Mutating a nanobody against an MSBL1 nucleotidyl transferase domain protein

Our target is a polymerase nucleotidyl transferase domain-containing protein from candidate division MSBL1.

Target sequence: MGRIEEEHAENVEDIILYGSYARGEADAESDVDVLIVWNGNLSEGREQIAELATEALLEHDVIVSPKVVSPKNYEEMKKSGLPFMENVRQEGIKIG

Starting nanobody: EVQLVESGGGLVQAGGSLRLSCVASGITSRLLLMAWYRQPPGNERDWVATILITLPLYADSVKGRFTVSRDNAKNTLYLQMNSLEPEDTATYYCWDAINGIWGQGTLVTVSS

Structure prediction before any mutation:
């Protein structure tokens, strides 16, 4: 399996760290929670990001828990008032 | 304790290149979610590039000119900067999002 690097970069609009790492409360066993806004075929995006998460686990012993959403879904989620999105708004750290 | 130390800054003429290094020290640095930011004189800190595991992202202003990379054996994050412009003049900082730690910065000055 070849690396999936530069084509993926063009589809990623945002990376948002949330959860215990964003709050400064994580320990070595905590998952790294990231929200990824993917501008492209969403099924392919989820698969490609899952491959990156697998690499993090296998080669670096870090569990990355990604949530991959389209830009349209992300905008809808921001407007929704859902508790998850309130946490991302209040605690999330944009890395992009 | 985890520390990040940037180096490689300096004075360069427009059109030139520099390679910045960010060396991580500490018990648990894995450099999986790292970013470069820069602060131009008198301005706020701006995002430059991010690396998520092996996936790089770039600000529009640096795409095609800058490359972020990581060497885990050396615990080092790199920023290769080509085709430098005077507007790239800034103090460059690396940031480890997982550990919540900033480096102290390295100054890049691009003269016309």
């Amino acid at each position: 399996m070849g690396r999936i690097e530069e084509e993926h970069a063009e589809n990623v609009e945002d990376i948002i760290l949330y959860g215990s790492y964003a709050r400064g409360e994580a320990d070595a066993e905590s998952d790294v929670d990231v929200l990824i806004v993917w501008n492209g075929n969403l099924s392919e995006g989820r698969e490609q990001i899952a491959e990156l998460a697998t690499e993090a686990l296998l080669e670096h012993d870090v569990i990355v828990s990604p949530k991959v959403v389209s830009p349209k879904n992300y905008e809808e989620m921001k407007k929704s008032g859902l508790p998850f999105m309130e946490n991302v708004r209040q605690e999330g750290i944009k890395i992009g | 304790e985890v520390q990040l130390v940037e180096s490689g800054g300096g004075l360069v003429q427009a059109g030139g290149s520099l390679r910045l290094s960010c060396v991580a020290s500490g018990i648990t640095s894995r450099l999986l979610l790292m970013a470069w930011y820069r602060q131009p004189p008198g301005n706020e800190r701006d995002w430059v590039a991010t690396i998520l595991i092996t996936l790089p992202l770039y600000a529009d202003s640096v795409k095609g000119r800058f490359t972020v990379s990581r060497d885990n054996a050396k615990n080092t994050l790199y920023l290769q900067m080509n085709s430098l412009e005077p507007e790239d003049t800034a103090t460059y900082y690396c940031w480890d999002a997982i550990n919540g730690i900033w480096g102290q910065g390295t100054l890049v000055t691009v003269s016309s």

Every complex here is a computed model, and every binding outcome is predicted rather than measured.

We begin with R30S+L52V, numbering sequentially along each chain. The binder's Arg30, in CDR1, rests against target His60 and Val62, and its Leu52, in CDR2, touches target Ile15. The predicted outcome is a loss of affinity. Val52 still reaches Ile15, but Ser30 only grazes Val62, so the shorter side chains probably cover too little surface. The starting design remains our baseline.

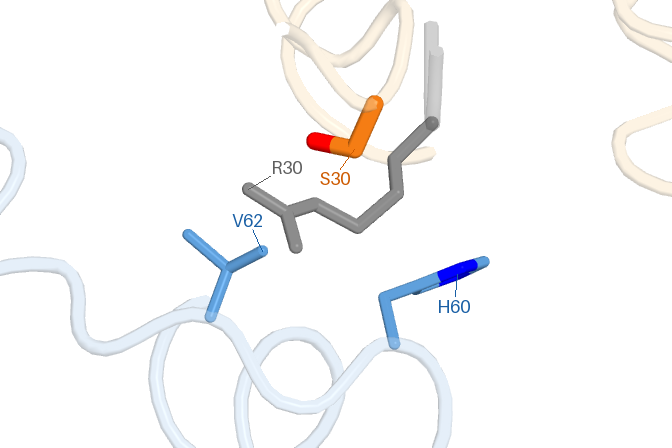
R30S beside target His60 and Val62, with the old side chain gray, the new one orange and target residues blue. In every panel, a dashed line is a polar contact in that particular model; only those that persist from model to model count as bonds in the text.

T50S+L52H changes two CDR2 residues, which touch target Ile95 and Ile15 respectively. Modelled association is strongly disfavored relative to the baseline. No reliable pose emerges, though more polar side chains plausibly suit these isoleucines poorly.

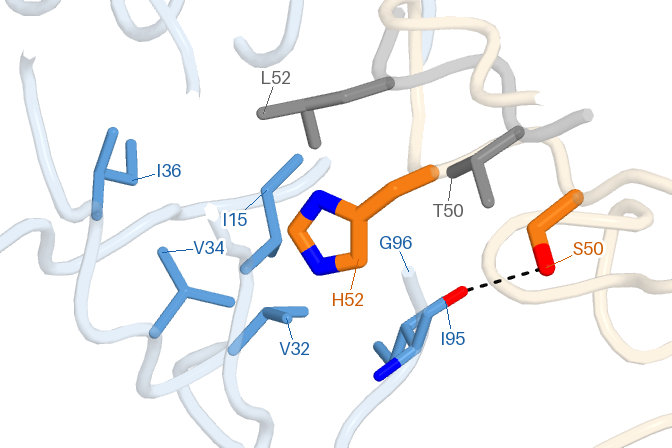
T50S+L52H with target Ile15, Val34, Ile36 and Ile95.

In T54V+I98G, the original threonine skims target Arg3, Glu5, Leu52 and Glu55, while the CDR3 isoleucine lies against target Tyr21 and Val32. The predicted effect on binding is negative. Both new residues make only glancing contact, and the binder shifts. Glycine may remove a hydrophobic anchor.

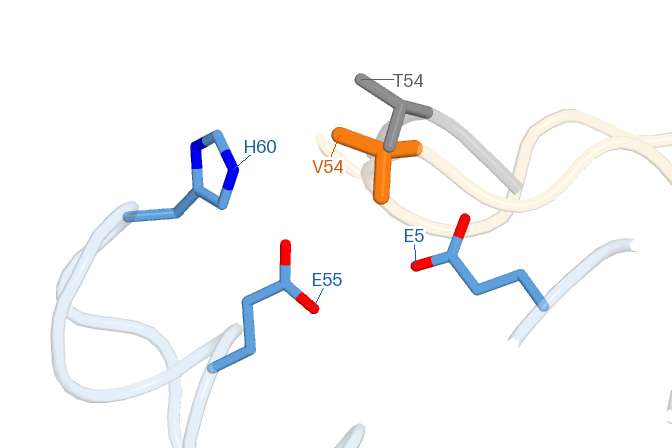
T54V near target Glu5, Glu55 and His60, with the old binder laid onto the new pose.

T54L+L55K changes that same threonine and its neighbor, which sits against target Ala9 and Leu52. The interface is expected to become much weaker. The model finds no convincing placement, and a likely difficulty is lysine's charge arriving on a nonpolar patch.

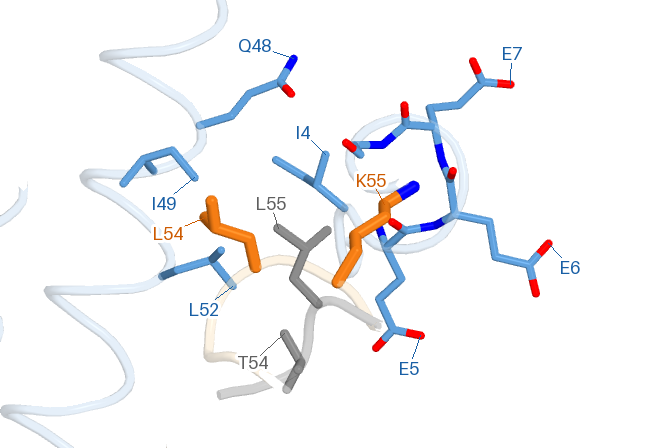
T54L+L55K laid onto the earlier pose, near target Ile4, Glu5, His8 and Leu52.

Now take L55I+L57P. Binder Leu55 meets target Ala9 and Leu52, and binder Leu57 covers target Ala9, Val12 and Ile15. Predicted affinity falls sharply. There is no dependable pose to inspect, but proline restricts the backbone and isoleucine branches close to it, so either could distort CDR2.

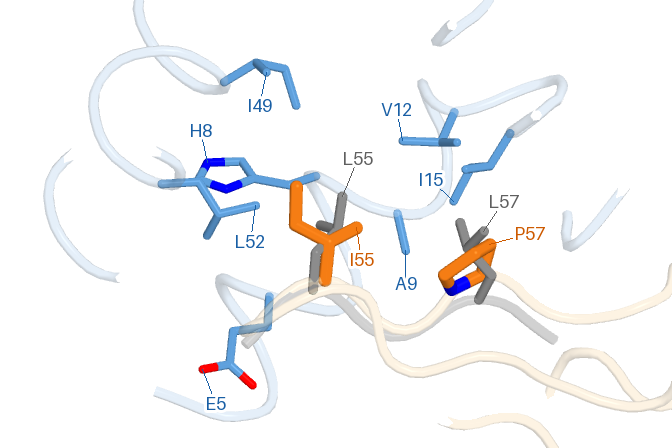
L55I+L57P with target Ala9, Val12, Ile15 and Leu52.

L52F+I98L replaces the leucine touching target Ile15 and the isoleucine touching target Tyr21 and Val32. The prediction is a gain of affinity. Both positions keep their partners, while Phe52 adds target Val34, Ile36 and Leu52, and Leu98 adds target Leu17. A larger ring and a differently branched chain seem to fill this hydrophobic surface more fully. Both mutations enter the baseline.

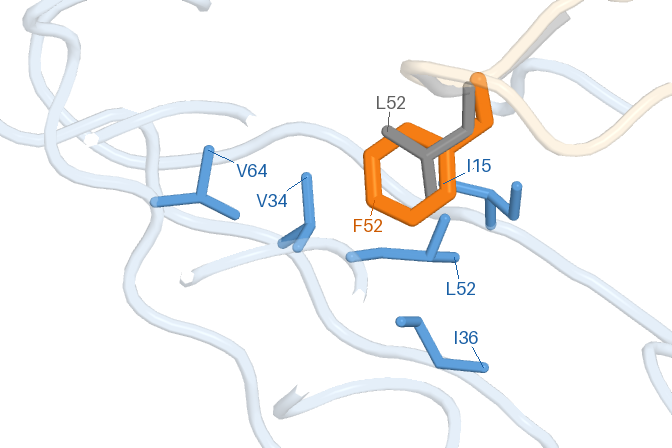
L52F among target Ile15, Val34, Ile36, Leu52 and Val64.

F52L+T54D exchanges that ring, on target Ile15, Val34, Ile36 and Leu52, along with binder Thr54, which now leans on target Glu55. Computed association is disfavored relative to the baseline. The restored leucine misses Val34 and Ile36, and Asp54 puts a negative charge beside Glu55. Lost packing and repulsion could both contribute.

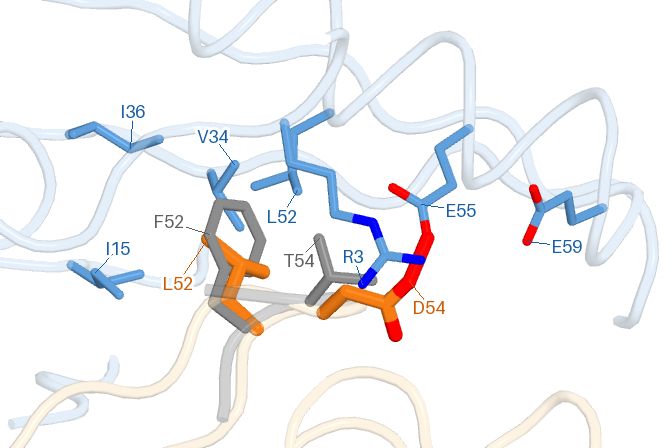
F52L+T54D with target Ile15, Val34, Ile36, Leu52 and Glu55.

In L32V+P56I, the CDR1 leucine starts out against target His60 and Val62, and the CDR2 proline just brushes target Ala9. The modelled effect on binding is negative. The replacements keep those partners, so local contacts don't explain the result. Elsewhere some contacts form and others disappear, including that of binder Leu98 with target Leu17.

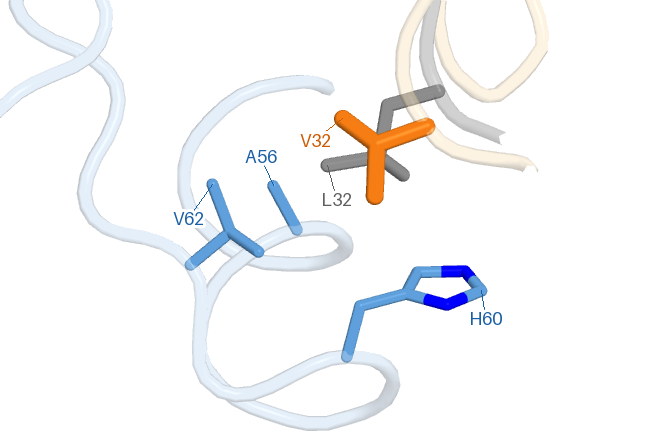
L32V beside target Ala56, His60 and Val62.

F52I+I53V alters the ring lying across target Ile15, Val34, Ile36 and Leu52, and the isoleucine on the target's helical Leu52 and Ala56. The interface is predicted to weaken. Ile52 retains only Ile15, and Val53 meets target Glu55 instead of its former partners. These smaller residues apparently bridge the target's strands and helix less well.

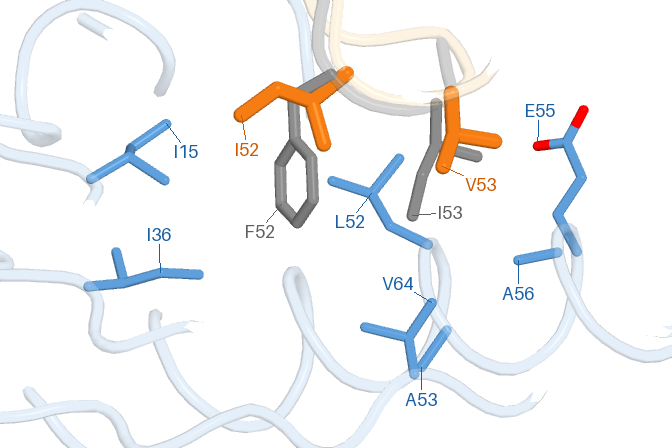
F52I+I53V with target Ile15, Ile36, Leu52, Glu55 and Ala56.

R30D+L33F takes us to CDR1, where Arg30 currently touches target Val62 and Leu33 touches target Ile95. Predicted affinity rises. Asp30 rests against target His60 and hydrogen bonds to it, while Phe33 settles on target Val32, although binder Phe52 loses target Ile36. A carboxylate suits histidine and an aromatic ring suits valine, so either mutation could be responsible. Both join the baseline.

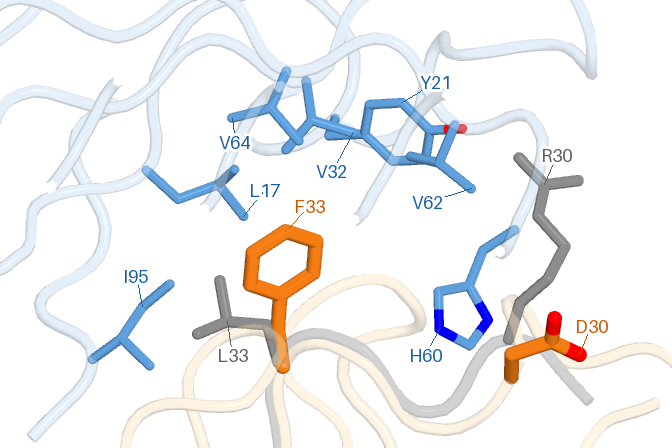
R30D+L33F with target Val32, His60, Val62 and Ile95.

Next is D30L+A97L. The aspartate bonds to target His60, and the CDR3 alanine lightly touches target Leu17 and Ile95. The predicted outcome is a large loss of affinity. Leu97 gains packing against target Leu17, Ile93 and Ile95, but Leu30 loses His60, and binder Trp95 loses target Ile95. The missing hydrogen bond may matter, and the added bulk may displace a useful neighbor.

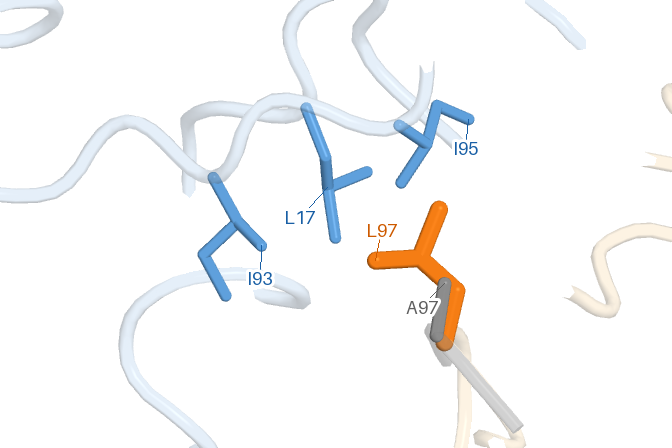
A97L beside target Leu17, Ile93 and Ile95.

F52D+L55V changes the ring on target Ile15, Val34 and Leu52, and the leucine on target Ala9 and Leu52. In the model, association is heavily disfavored against the baseline. No trustworthy pose results. Burying aspartate among hydrocarbon side chains would probably be costly, and valine has less reach than leucine.

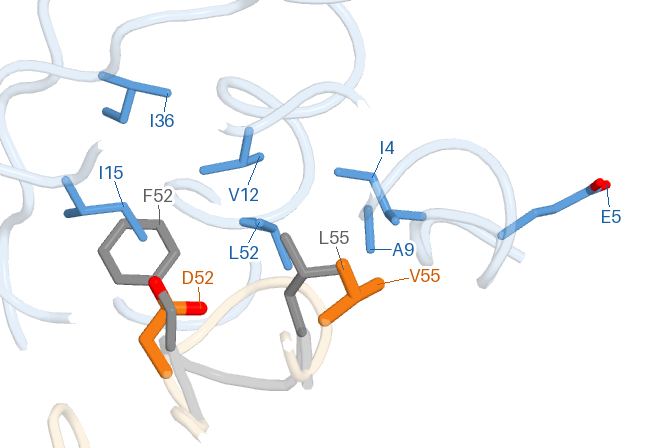
F52D+L55V laid onto the earlier pose, near target Ala9, Val12, Ile15, Ile36 and Leu52.

With D30S+L98I, we change the partner of target His60 and the leucine on target Leu17, Tyr21 and Val32. The computed effect on binding is negative. Ile98 keeps the same partners, while Ser30 touches His60 without a hydrogen bond. That suggests the bond is useful, though a subtler difference in fit at binder position 98 remains possible.

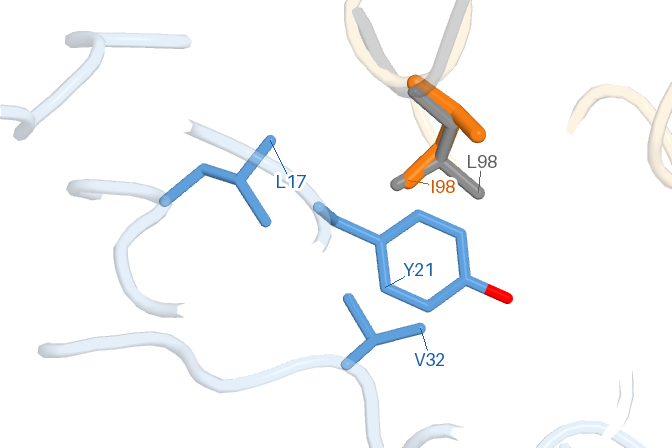
L98I beside target Leu17, Tyr21 and Val32.

L55F+L57Y puts aromatic rings in place of the leucines that together cover target Ala9, Val12, Ile15 and Leu52. The interface is expected to become far weaker. Yet Phe55 adds target Val12, and Tyr57, while leaving Ala9, hydrogen bonds to the backbone of target Ile95 and Gly96. The contacts don't explain so large a drop, though the rings may fit awkwardly.

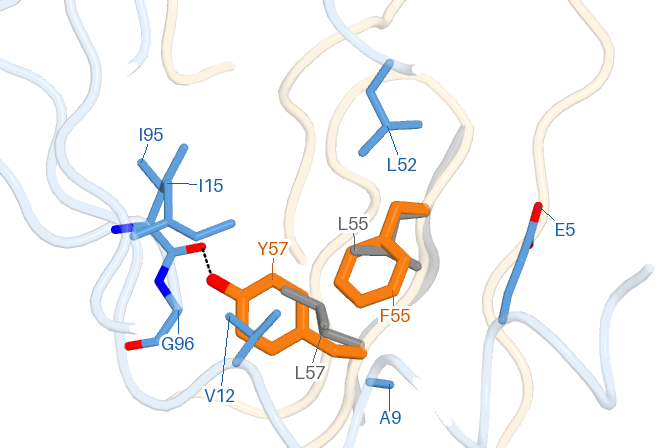
L55F+L57Y with target Ala9, Val12, Ile15, Leu52, Ile95 and Gly96.

L55I+L98M changes one leucine on target Ala9 and Leu52, and another on target Leu17, Tyr21 and Val32. Modelled affinity falls. Ile55 holds the same partners, whereas Met98 keeps Tyr21 but trades Leu17 and Val32 for target Val62. Flexible methionine may sit less snugly against the strands.

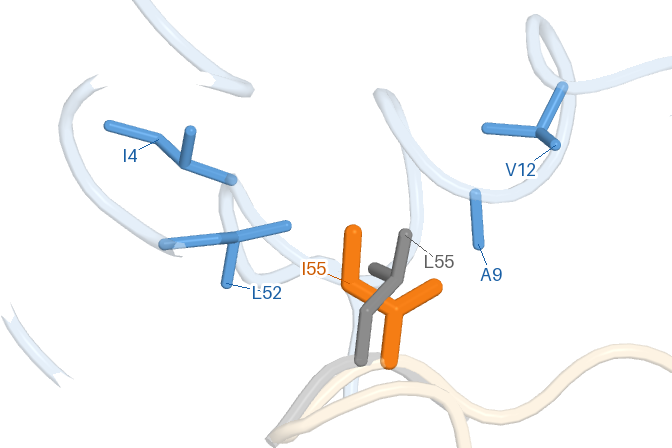
L55I near target Ile4, Ala9, Val12 and Leu52.

In L32G+L55F, the first leucine lies on target His60 and Val62, and the second on target Ala9 and Leu52. A large loss of affinity is predicted. Gly32 makes no lasting contact. Phe55 adds target His8 and Val12, but its CDR2 neighbors Phe52, Thr54 and Leu57 each lose some packing. Glycine probably leaves a gap, and the ring may crowd the loop.

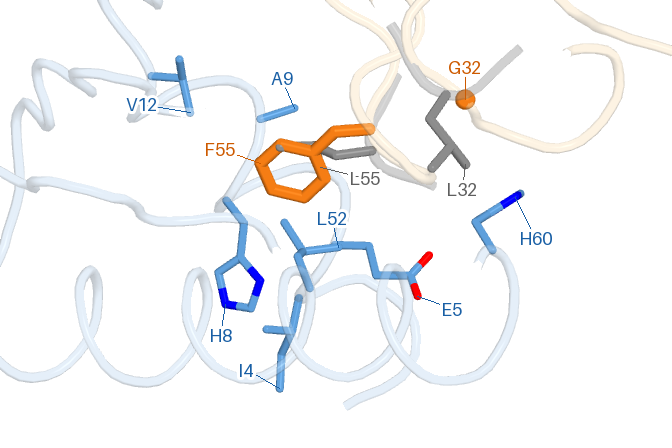
L32G+L55F with target His8, Ala9, Val12, Leu52 and His60.

F33W+T54F enlarges the ring on target Val32 and replaces a threonine that, in this baseline, hydrogen bonds to target Glu55. Predicted association is strongly disfavored relative to the baseline. Trp33 leaves Val32 for target Ile15, Leu17, Val34 and Ile95. Phe54 spreads over target Arg3, Ile4, Leu52 and Glu55 but cannot make the hydrogen bond. That loss, or excess bulk, may outweigh the added contact.

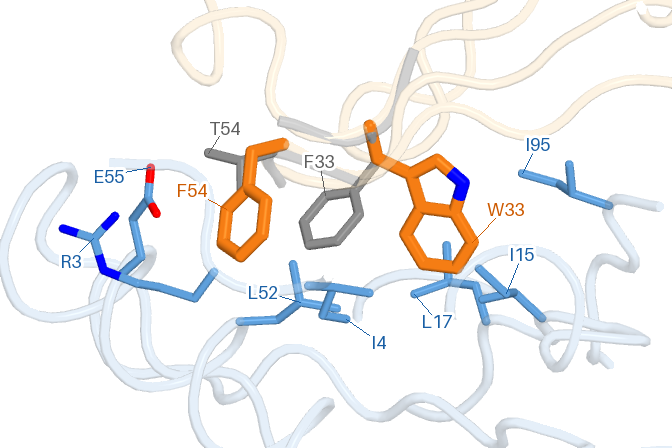
F33W+T54F with target Arg3, Ile4, Ile15, Leu17, Leu52, Glu55 and Ile95.

The best design overall therefore carries R30D+L33F+L52F+I98L. It is predicted to bind far better than the starting nanobody, with moderate confidence in the modelled interface.

Final sequence: EVQLVESGGGLVQAGGSLRLSCVASGITSDLLFMAWYRQPPGNERDWVATIFITLPLYADSVKGRFTVSRDNAKNTLYLQMNSLEPEDTATYYCWDALNGIWGQGTLVTVSS

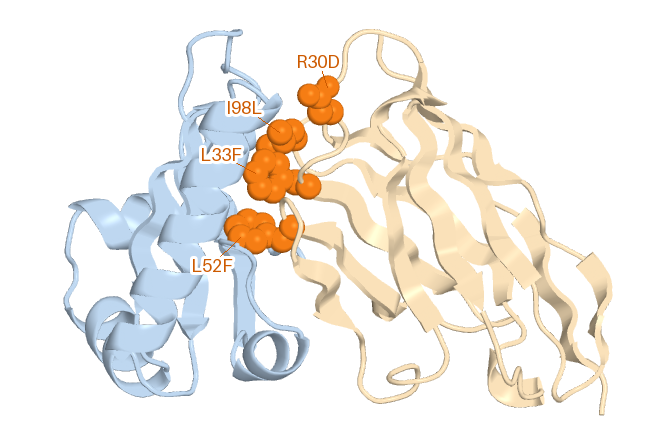
The whole final complex, with the target pale blue, the binder pale orange and the side chains that differ from the start as orange spheres.

So what does this target want? The mutations all came in pairs, so preferences at single positions are inferences. The predictions favor a closely fitted hydrophobic surface. In CDR2, that means phenylalanine at 52 across target Ile15, Val34 and Leu52, isoleucine at 53 on target Leu52 and Ala56, and leucines at 55 and 57 around target Ala9. In the other loops, they favor leucine at 32 on target His60 and Val62, phenylalanine at 33 on target Val32, and leucine at 98 on target Leu17, Tyr21 and Val32. The binder's Trp47, Thr50 and Trp95 cover the target's C-terminal stretch, though neither tryptophan was varied.

Alongside that packing, the predictions favor small hydrogen bonding partners, with aspartate at 30 for target His60 and threonine at 54 for target Glu55. They disfavor mutants that put polar or charged groups at binder positions 52 or 55, an acid at 54, glycine at 32 or 98, or proline at 57. They also disfavor those with tryptophan at 33 or extra bulk at 54, 55, 57 or 97, even when the larger side chain touches more of the target.